Interviewer: A phenylalanine sits in a loop of this target, a bacterial type II toxin of the RelE/ParE family, with a glutamate and a serine beside it and a glycine beyond each. Our binder is a nanobody, and both chains are numbered sequentially.

The target is: MTYSVSIKQSAAKAIDKLPREDRLRIITAIDQLKINPIAGSVLKGEFSGLRRIRIGSYRVVYEVQEQKLVVLVVRIGHRREVYR

The starting nanobody is: QVQLQESGGGLVQPGGSLRLSCAASGFTPSYYYMRWYRQAPGEEREFVAFINWRDGSTNYADSVKGRFTISRDNGKNTLYLQMNSLKPEDTAVYFCVASPTYENRSWGQGTQVTVSS

The two are predicted to dock like this:
Amino acid sequence: MTYSVSIKQSAAKAIDKLPREDRLRIITAIDQLKINPIAGSVLKGEFSGLRRIRIGSYRVVYEVQEQKLVVLVVRIGHRREVYR
Amino acid sequence: QVQLQESGGGLVQPGGSLRLSCAASGFTPSYYYMRWYRQAPGEEREFVAFINWRDGSTNYADSVKGRFTISRDNGKNTLYLQMNSLKPEDTAVYFCVASPTYENRSWGQGTQVTVSS
């Protein structure tokens, strides 16, 4: 059973600002979450309930919504900025 | 409709203990994240504790780790926060928070905790 991916508009806008090569790598990594939604590390504290994958200096922060079979991408950004 | 009602706040001396309760209704607990937040006057709301109702895993703010314990009642829709070794800096309004997702949060009214001599 495969998950679908949904991307919050703010995360989609963040992707659009990236260099083309980084954007393609990030989109590819997000697409793999359809098959393995738990690939990312579990986050703690304020971000409890979310997971993160790393693509170079970038992070994709997402939620697995098991009842809906949806991976919701919440944030995308540079590691120094994405948790703000 | 999710409804949350906190209780158990009060005045306590430093080093004392309190147990906060949050009576919850209007949702199926096994699909929810539950949290405690707190807010001191003039400050932003601060994360305190998290529990994933499904698997029972927990997380705590560093400032309360080892002193506070988040838990739930197996027979009731009730969330607890056991607060031990209380300090004046724990003085705040404490909020119960429930959500089926990270974003879709419902907040209780809050209960005042005051730690003072």

How do they meet?

Designer: All structures and binding effects here come from calculation, not experiment. The nanobody covers that loop, target Lys44 to Leu50, and reaches target Lys8, Glu63, Glu66 and Gln67. Each round is compared with the parent, the best design so far.

Interviewer: The first mutation is Y102Q, in CDR3. What does the tyrosine touch?

Designer: It lies against target Phe47 and Leu50 and hydrogen-bonds to the Glu46 backbone, while its own backbone bonds to Glu63. Predicted binding is reduced with glutamine, and no reliable pose emerges. Glutamine probably cannot cover those hydrophobic residues as a ring does.

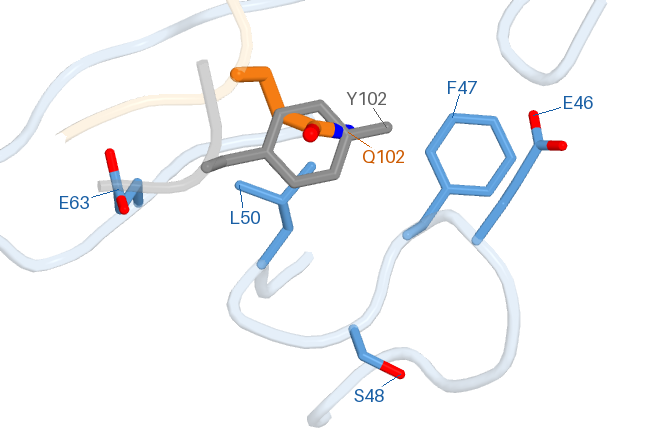
Y102Q beside target Glu46, Phe47, Leu50 and Glu63, with the old side chain gray, the new one orange and target residues blue. Each close-up shows one of several predicted models, with close polar atoms joined by dashes; only those that persist from model to model count as bonds in the text.

Interviewer: And Y102I, against the same neighbors?

Designer: This is predicted to impair binding, leaving the placement uncertain. Isoleucine is hydrophobic, but presumably too short, and its side chain cannot hydrogen-bond.

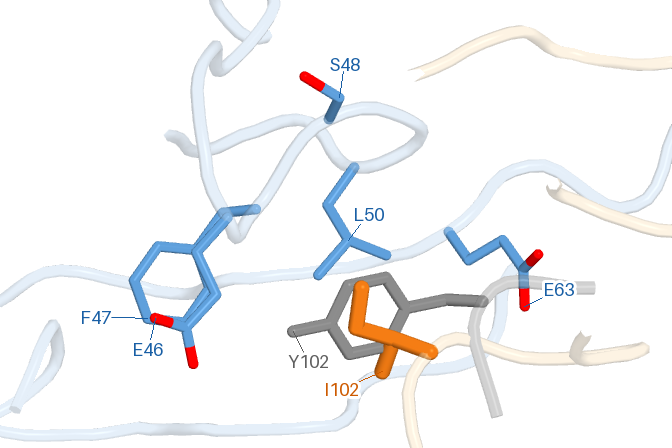
Y102I with target Glu46, Phe47, Leu50 and Glu63.

Interviewer: What about N59Q, in CDR2?

Designer: Asn59 rests on target Lys44 and hydrogen-bonds to Ser48. The mutation reduces predicted binding and gives no dependable pose. An extra methylene may push the amide past its partner.

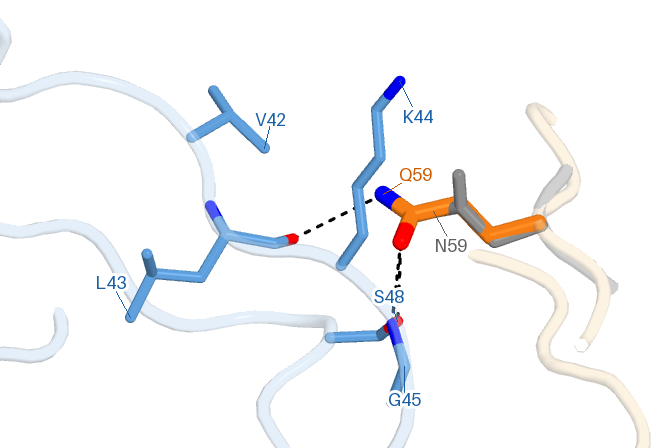
N59Q near target Lys44, Gly45 and Ser48.

Interviewer: How does Y32S fare, in CDR1?

Designer: Tyr32 has no lasting target contact. Predicted binding is improved, so this becomes the parent. Serine makes no steady contact either, but binder Tyr33 gains a hydrogen bond to target Glu63, and binder Arg54 settles against target Gln67 as binder Tyr31 leaves it. Removing the ring may let the neighbors rearrange.

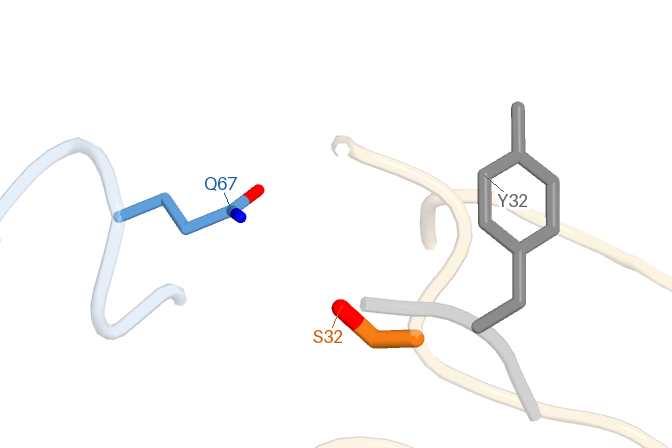
Y32S with target Gln67.

Interviewer: Then F50H, R54Q and T101Q together?

Designer: Phe50 covers target Ser48 and Gly49, Arg54 leans on Gln67, and Thr101 grazes Glu63 and Gln65. The trio is predicted to impair binding greatly, with no credible pose. A more polar ring may suit the loop poorly, but no single mutation can be blamed.

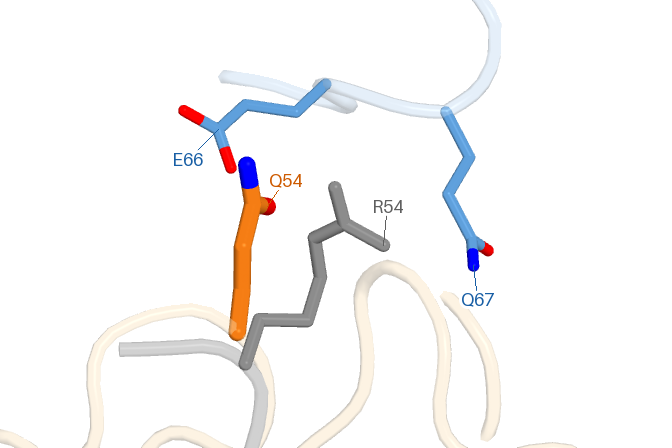
R54Q laid onto the parent's pose, near target Glu66 and Gln67.

Interviewer: And R54K, T101D and Y102E?

Designer: Arg54 and Thr101 start from those same contacts, and Tyr102 in this parent also touches target Ser48. Predicted binding is sharply reduced, and the pose is unresolved. Two new carboxylates near target Glu46 and Glu63 could be repelled, though the effects cannot be separated.

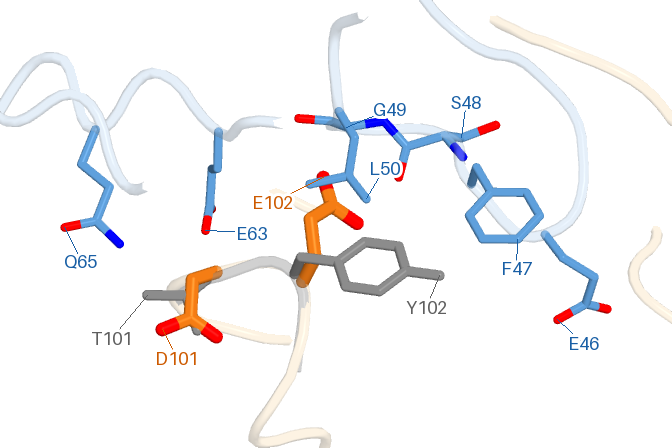
Y102E and T101D laid onto the parent's pose, near target Glu46, Phe47, Glu63 and Gln65.

Interviewer: What does S30R do?

Designer: Ser30 only brushes target Gln67. Arginine here is predicted to impair binding severely, and the nanobody finds no settled placement. So slight a contact does not explain that; perhaps the long side chain fits poorly among its present neighbors.

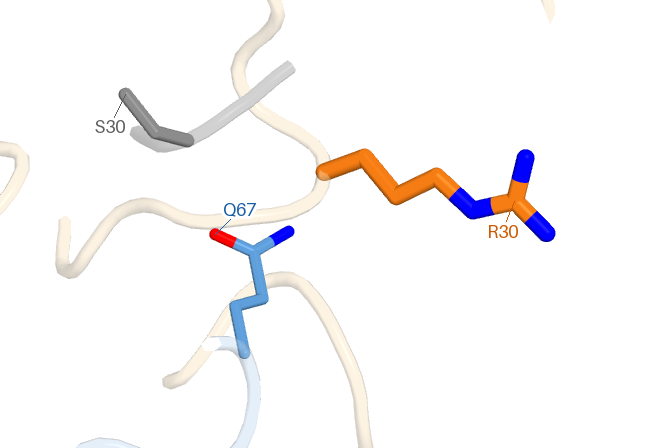
S30R laid onto the parent's pose, beside target Gln67.

Interviewer: And R54K alone?

Designer: It replaces the arginine lying against target Gln67. Predicted binding is much reduced, without a trustworthy pose. Lysine keeps the charge, so shape may matter: it lacks arginine's flat end.

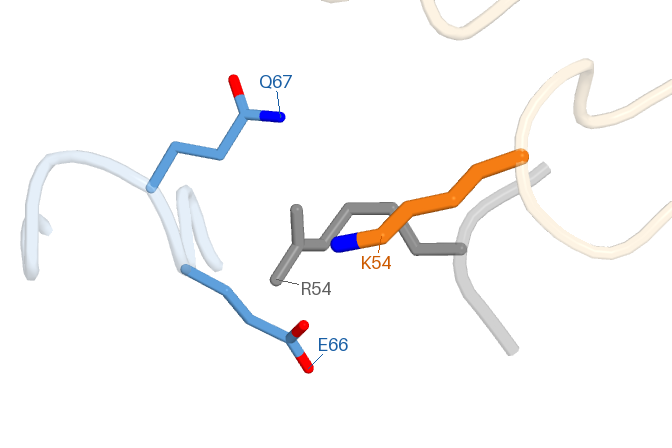
R54K with target Glu66 and Gln67.

Interviewer: Y102F removes only a hydroxyl. What happens?

Designer: The tyrosine touches target Phe47, Ser48 and Leu50 and bonds to the Glu46 backbone. Phenylalanine is predicted to impair binding heavily, and no firm pose remains. Taken with glutamine and isoleucine, this suggests the site needs both ring and hydroxyl.

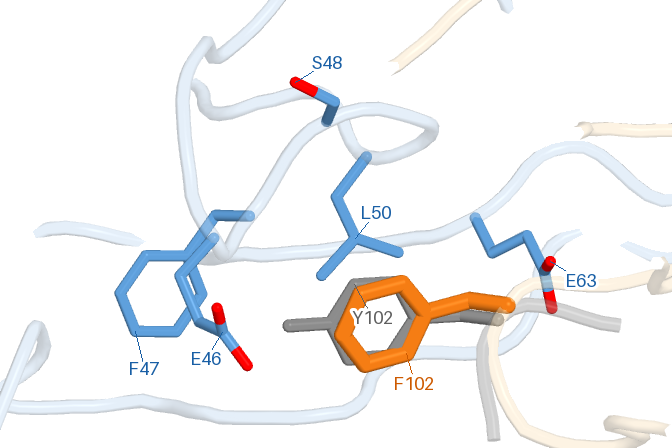
Y102F among target Glu46, Phe47, Ser48 and Leu50.

Interviewer: What about its neighbor, with E103H?

Designer: Glu103 forms a salt bridge with target Lys8. Predicted binding is greatly reduced, and the arrangement becomes uncertain. Histidine has no negative charge to offer the lysine, which is the likely cause.

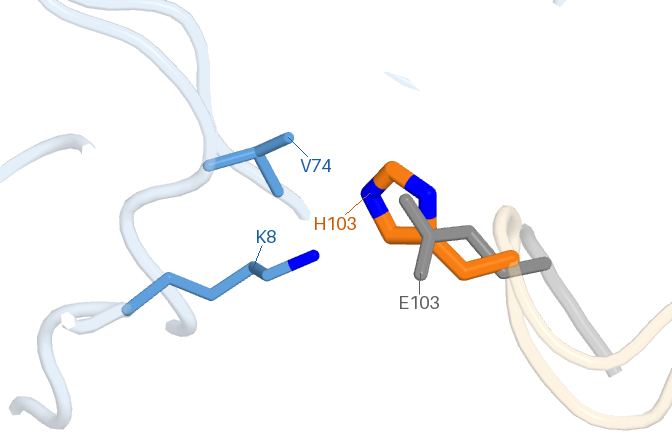
E103H near target Lys8 and Val74.

Interviewer: How about S30R, Y31I and R54Y combined?

Designer: Ser30 skims target Gln67, Tyr31 has no steady partner, and Arg54 rests on Gln67. Together they are predicted to improve binding greatly, and all three enter the parent. Arg30 lies against Gln67 and bonds to it through its own backbone, Ile31 grazes it, and Tyr54 hydrogen-bonds to it. Binder Tyr33 also gains packing on target Glu63. Since S30R alone fared badly, its effect apparently depends on the accompanying mutations.

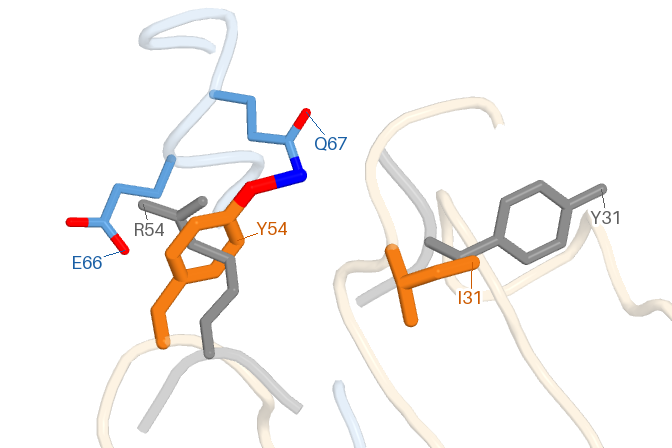
R54Y and Y31I with target Glu66 and Gln67.

Interviewer: From there, Y54S, N59R and T101H?

Designer: Tyr54 bonds to target Gln67, and Thr101 lightly meets Glu63 and Gln65. Asn59 touches Lys44 and bonds to Ser48 and the Gly45 backbone. Predicted binding is reduced by a wide margin, with no reliable pose. Arginine beside target Lys44 may be both bulky and repelled, but any of the three could contribute.

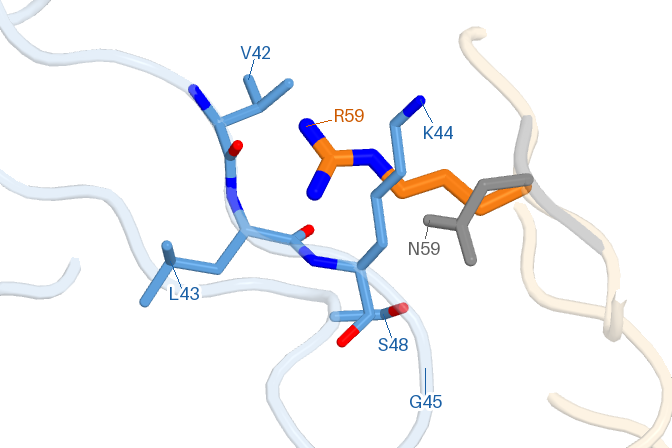
N59R laid onto the parent's pose, near target Lys44, Gly45 and Ser48.

Interviewer: And R30Y, S32T and N59E?

Designer: Arg30 holds target Gln67, Ser32 just reaches it, and Asn59 has those same loop contacts. This set is predicted to impair binding strongly, and the pose is undetermined. Glutamate could attract target Lys44, but it cannot donate hydrogen bonds as asparagine does. Its share of the loss is unknown.

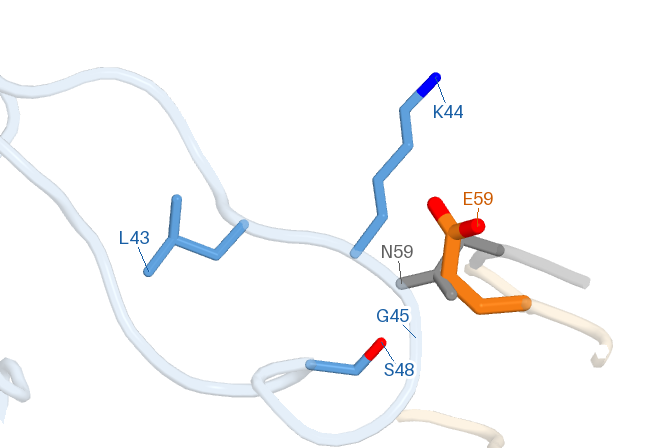
N59E beside target Lys44, Gly45 and Ser48.

Interviewer: What happens with P100K?

Designer: Pro100 makes no persistent target contact. Predicted binding is reduced, and lysine finds no partner either. Contacts offer no explanation, though proline's rigidity may help hold CDR3 in shape.

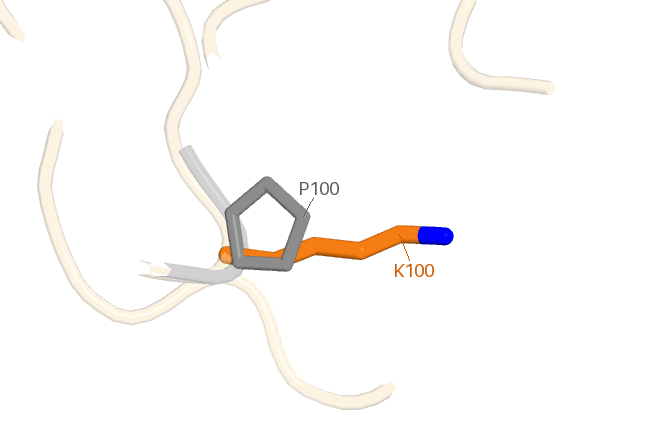
P100K, with no target residue close enough to draw.

Interviewer: And F50S?

Designer: Phe50 lies over target Ser48 and Gly49. Serine is predicted to impair binding substantially, leaving no convincing pose. Glycine exposes flat backbone that a ring can cover, and serine probably leaves a gap.

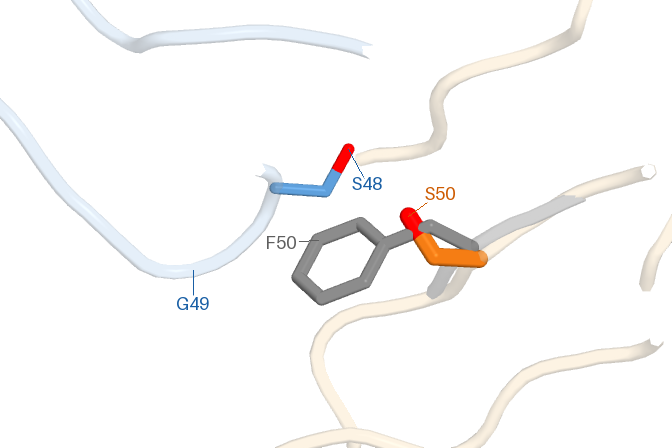
F50S laid onto the parent's pose, by target Ser48 and Gly49.

Interviewer: What about R105Q?

Designer: Arg105 has only a glancing contact with target Glu46, and predicted binding is greatly reduced. Glutamine keeps no steady contact, and binder Tyr102 loses its packing on target Ser48. The positive charge may complement Glu46 from a distance, or the arginine may support CDR3.

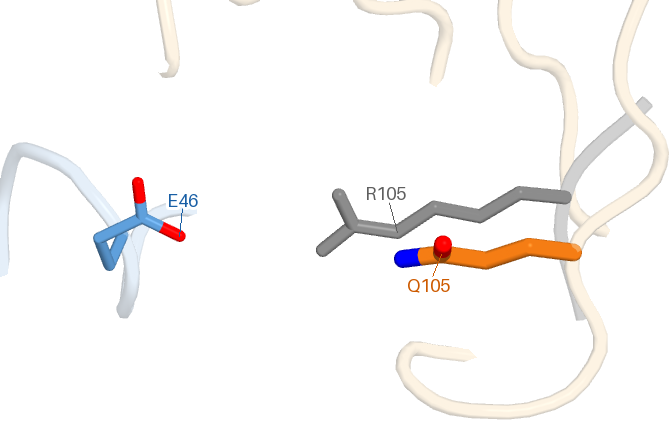
R105Q with target Glu46.

Interviewer: Y54R restores the starting residue. How does that go?

Designer: It gives up the tyrosine's hydrogen bond to target Gln67. Predicted binding is improved, and this becomes the parent. Arg54 merely brushes target Glu66 and Gln67, so direct contacts do not explain the gain, though attraction to Glu66 might. The earlier triple's advance evidently does not need Tyr54, which points to S30R and Y31I as a pair.

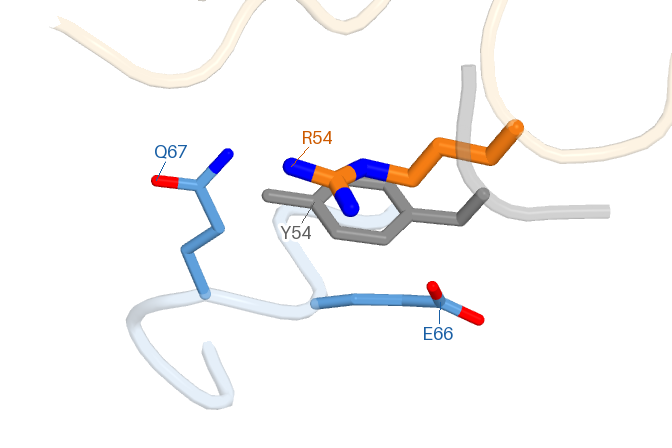
Y54R near target Glu66 and Gln67.

Interviewer: And Y33V?

Designer: Tyr33 lies against target Gly49 and Glu63, hydrogen-bonding to the glycine's backbone and to the glutamate. Valine is predicted to impair binding severely, with no clear pose. It is probably too short to span them, and it lacks a polar tip.

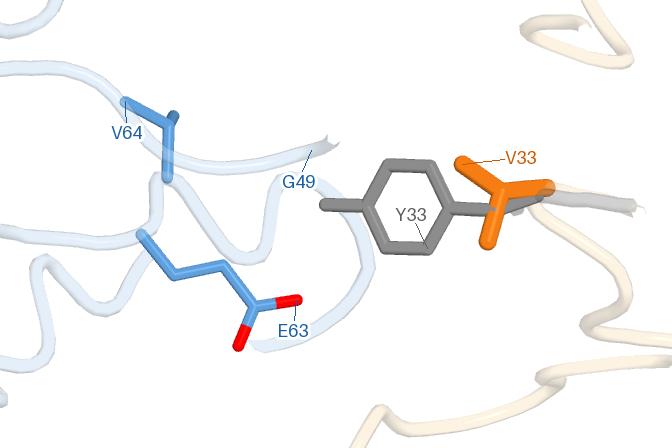
Y33V laid onto the parent's pose, near target Gly49 and Glu63.

Interviewer: What does Y33Q do with those same partners?

Designer: Predicted binding is far reduced. Gln33 bonds to target Glu63 but loses Gly49. Framework Phe47 of the binder gains contact with target Glu46, while binder Tyr37 lets go of that glutamate and binder Arg30 loses its bond to target Gln67. The tyrosine seems to keep the wider interface aligned.

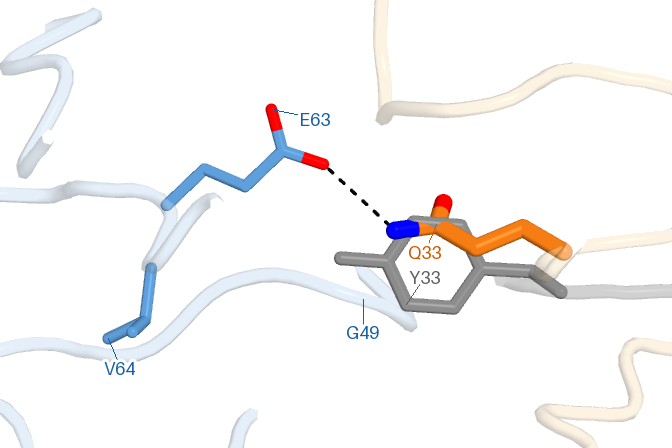
Y33Q with target Gly49, Glu63 and Val64.

Interviewer: Which design is best overall?

Designer: The one carrying S30R, Y31I and Y32S, with Arg54 restored. Its predicted binding is greatly improved over the start, and its modelled interface is confident.

Its sequence is: QVQLQESGGGLVQPGGSLRLSCAASGFTPRISYMRWYRQAPGEEREFVAFINWRDGSTNYADSVKGRFTISRDNGKNTLYLQMNSLKPEDTAVYFCVASPTYENRSWGQGTQVTVSS

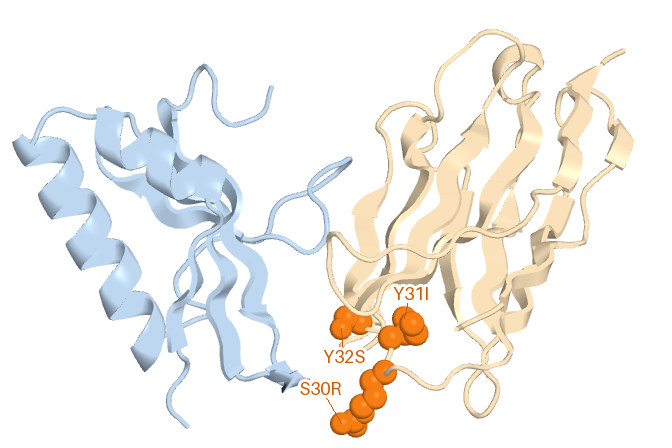
The final complex, with the target pale blue, the binder pale orange and side chains that differ from the start as orange spheres.

Interviewer: So what does this target want from a binder?

Designer: The predictions favor aromatic side chains around the target loop: Tyr102 against target Phe47 and Leu50 with its hydroxyl intact, Tyr33 bridging target Gly49 and Glu63, and Phe50 over target Ser48 and Gly49. They favor a short amide at binder position 59, Glu103 opposite target Lys8, and arginines at binder positions 54 and 105 near the target's glutamates. Binder Arg35, Tyr37 and Phe47 also contact the loop, though none was varied.

Near target Gln67, they favor a small residue at binder position 32, and Arg30 accompanied by Ile31. They argue against shrinking the interface rings, lengthening Asn59 or replacing Pro100, and against assuming that a conservative swap, such as tyrosine to phenylalanine or arginine to lysine, is harmless.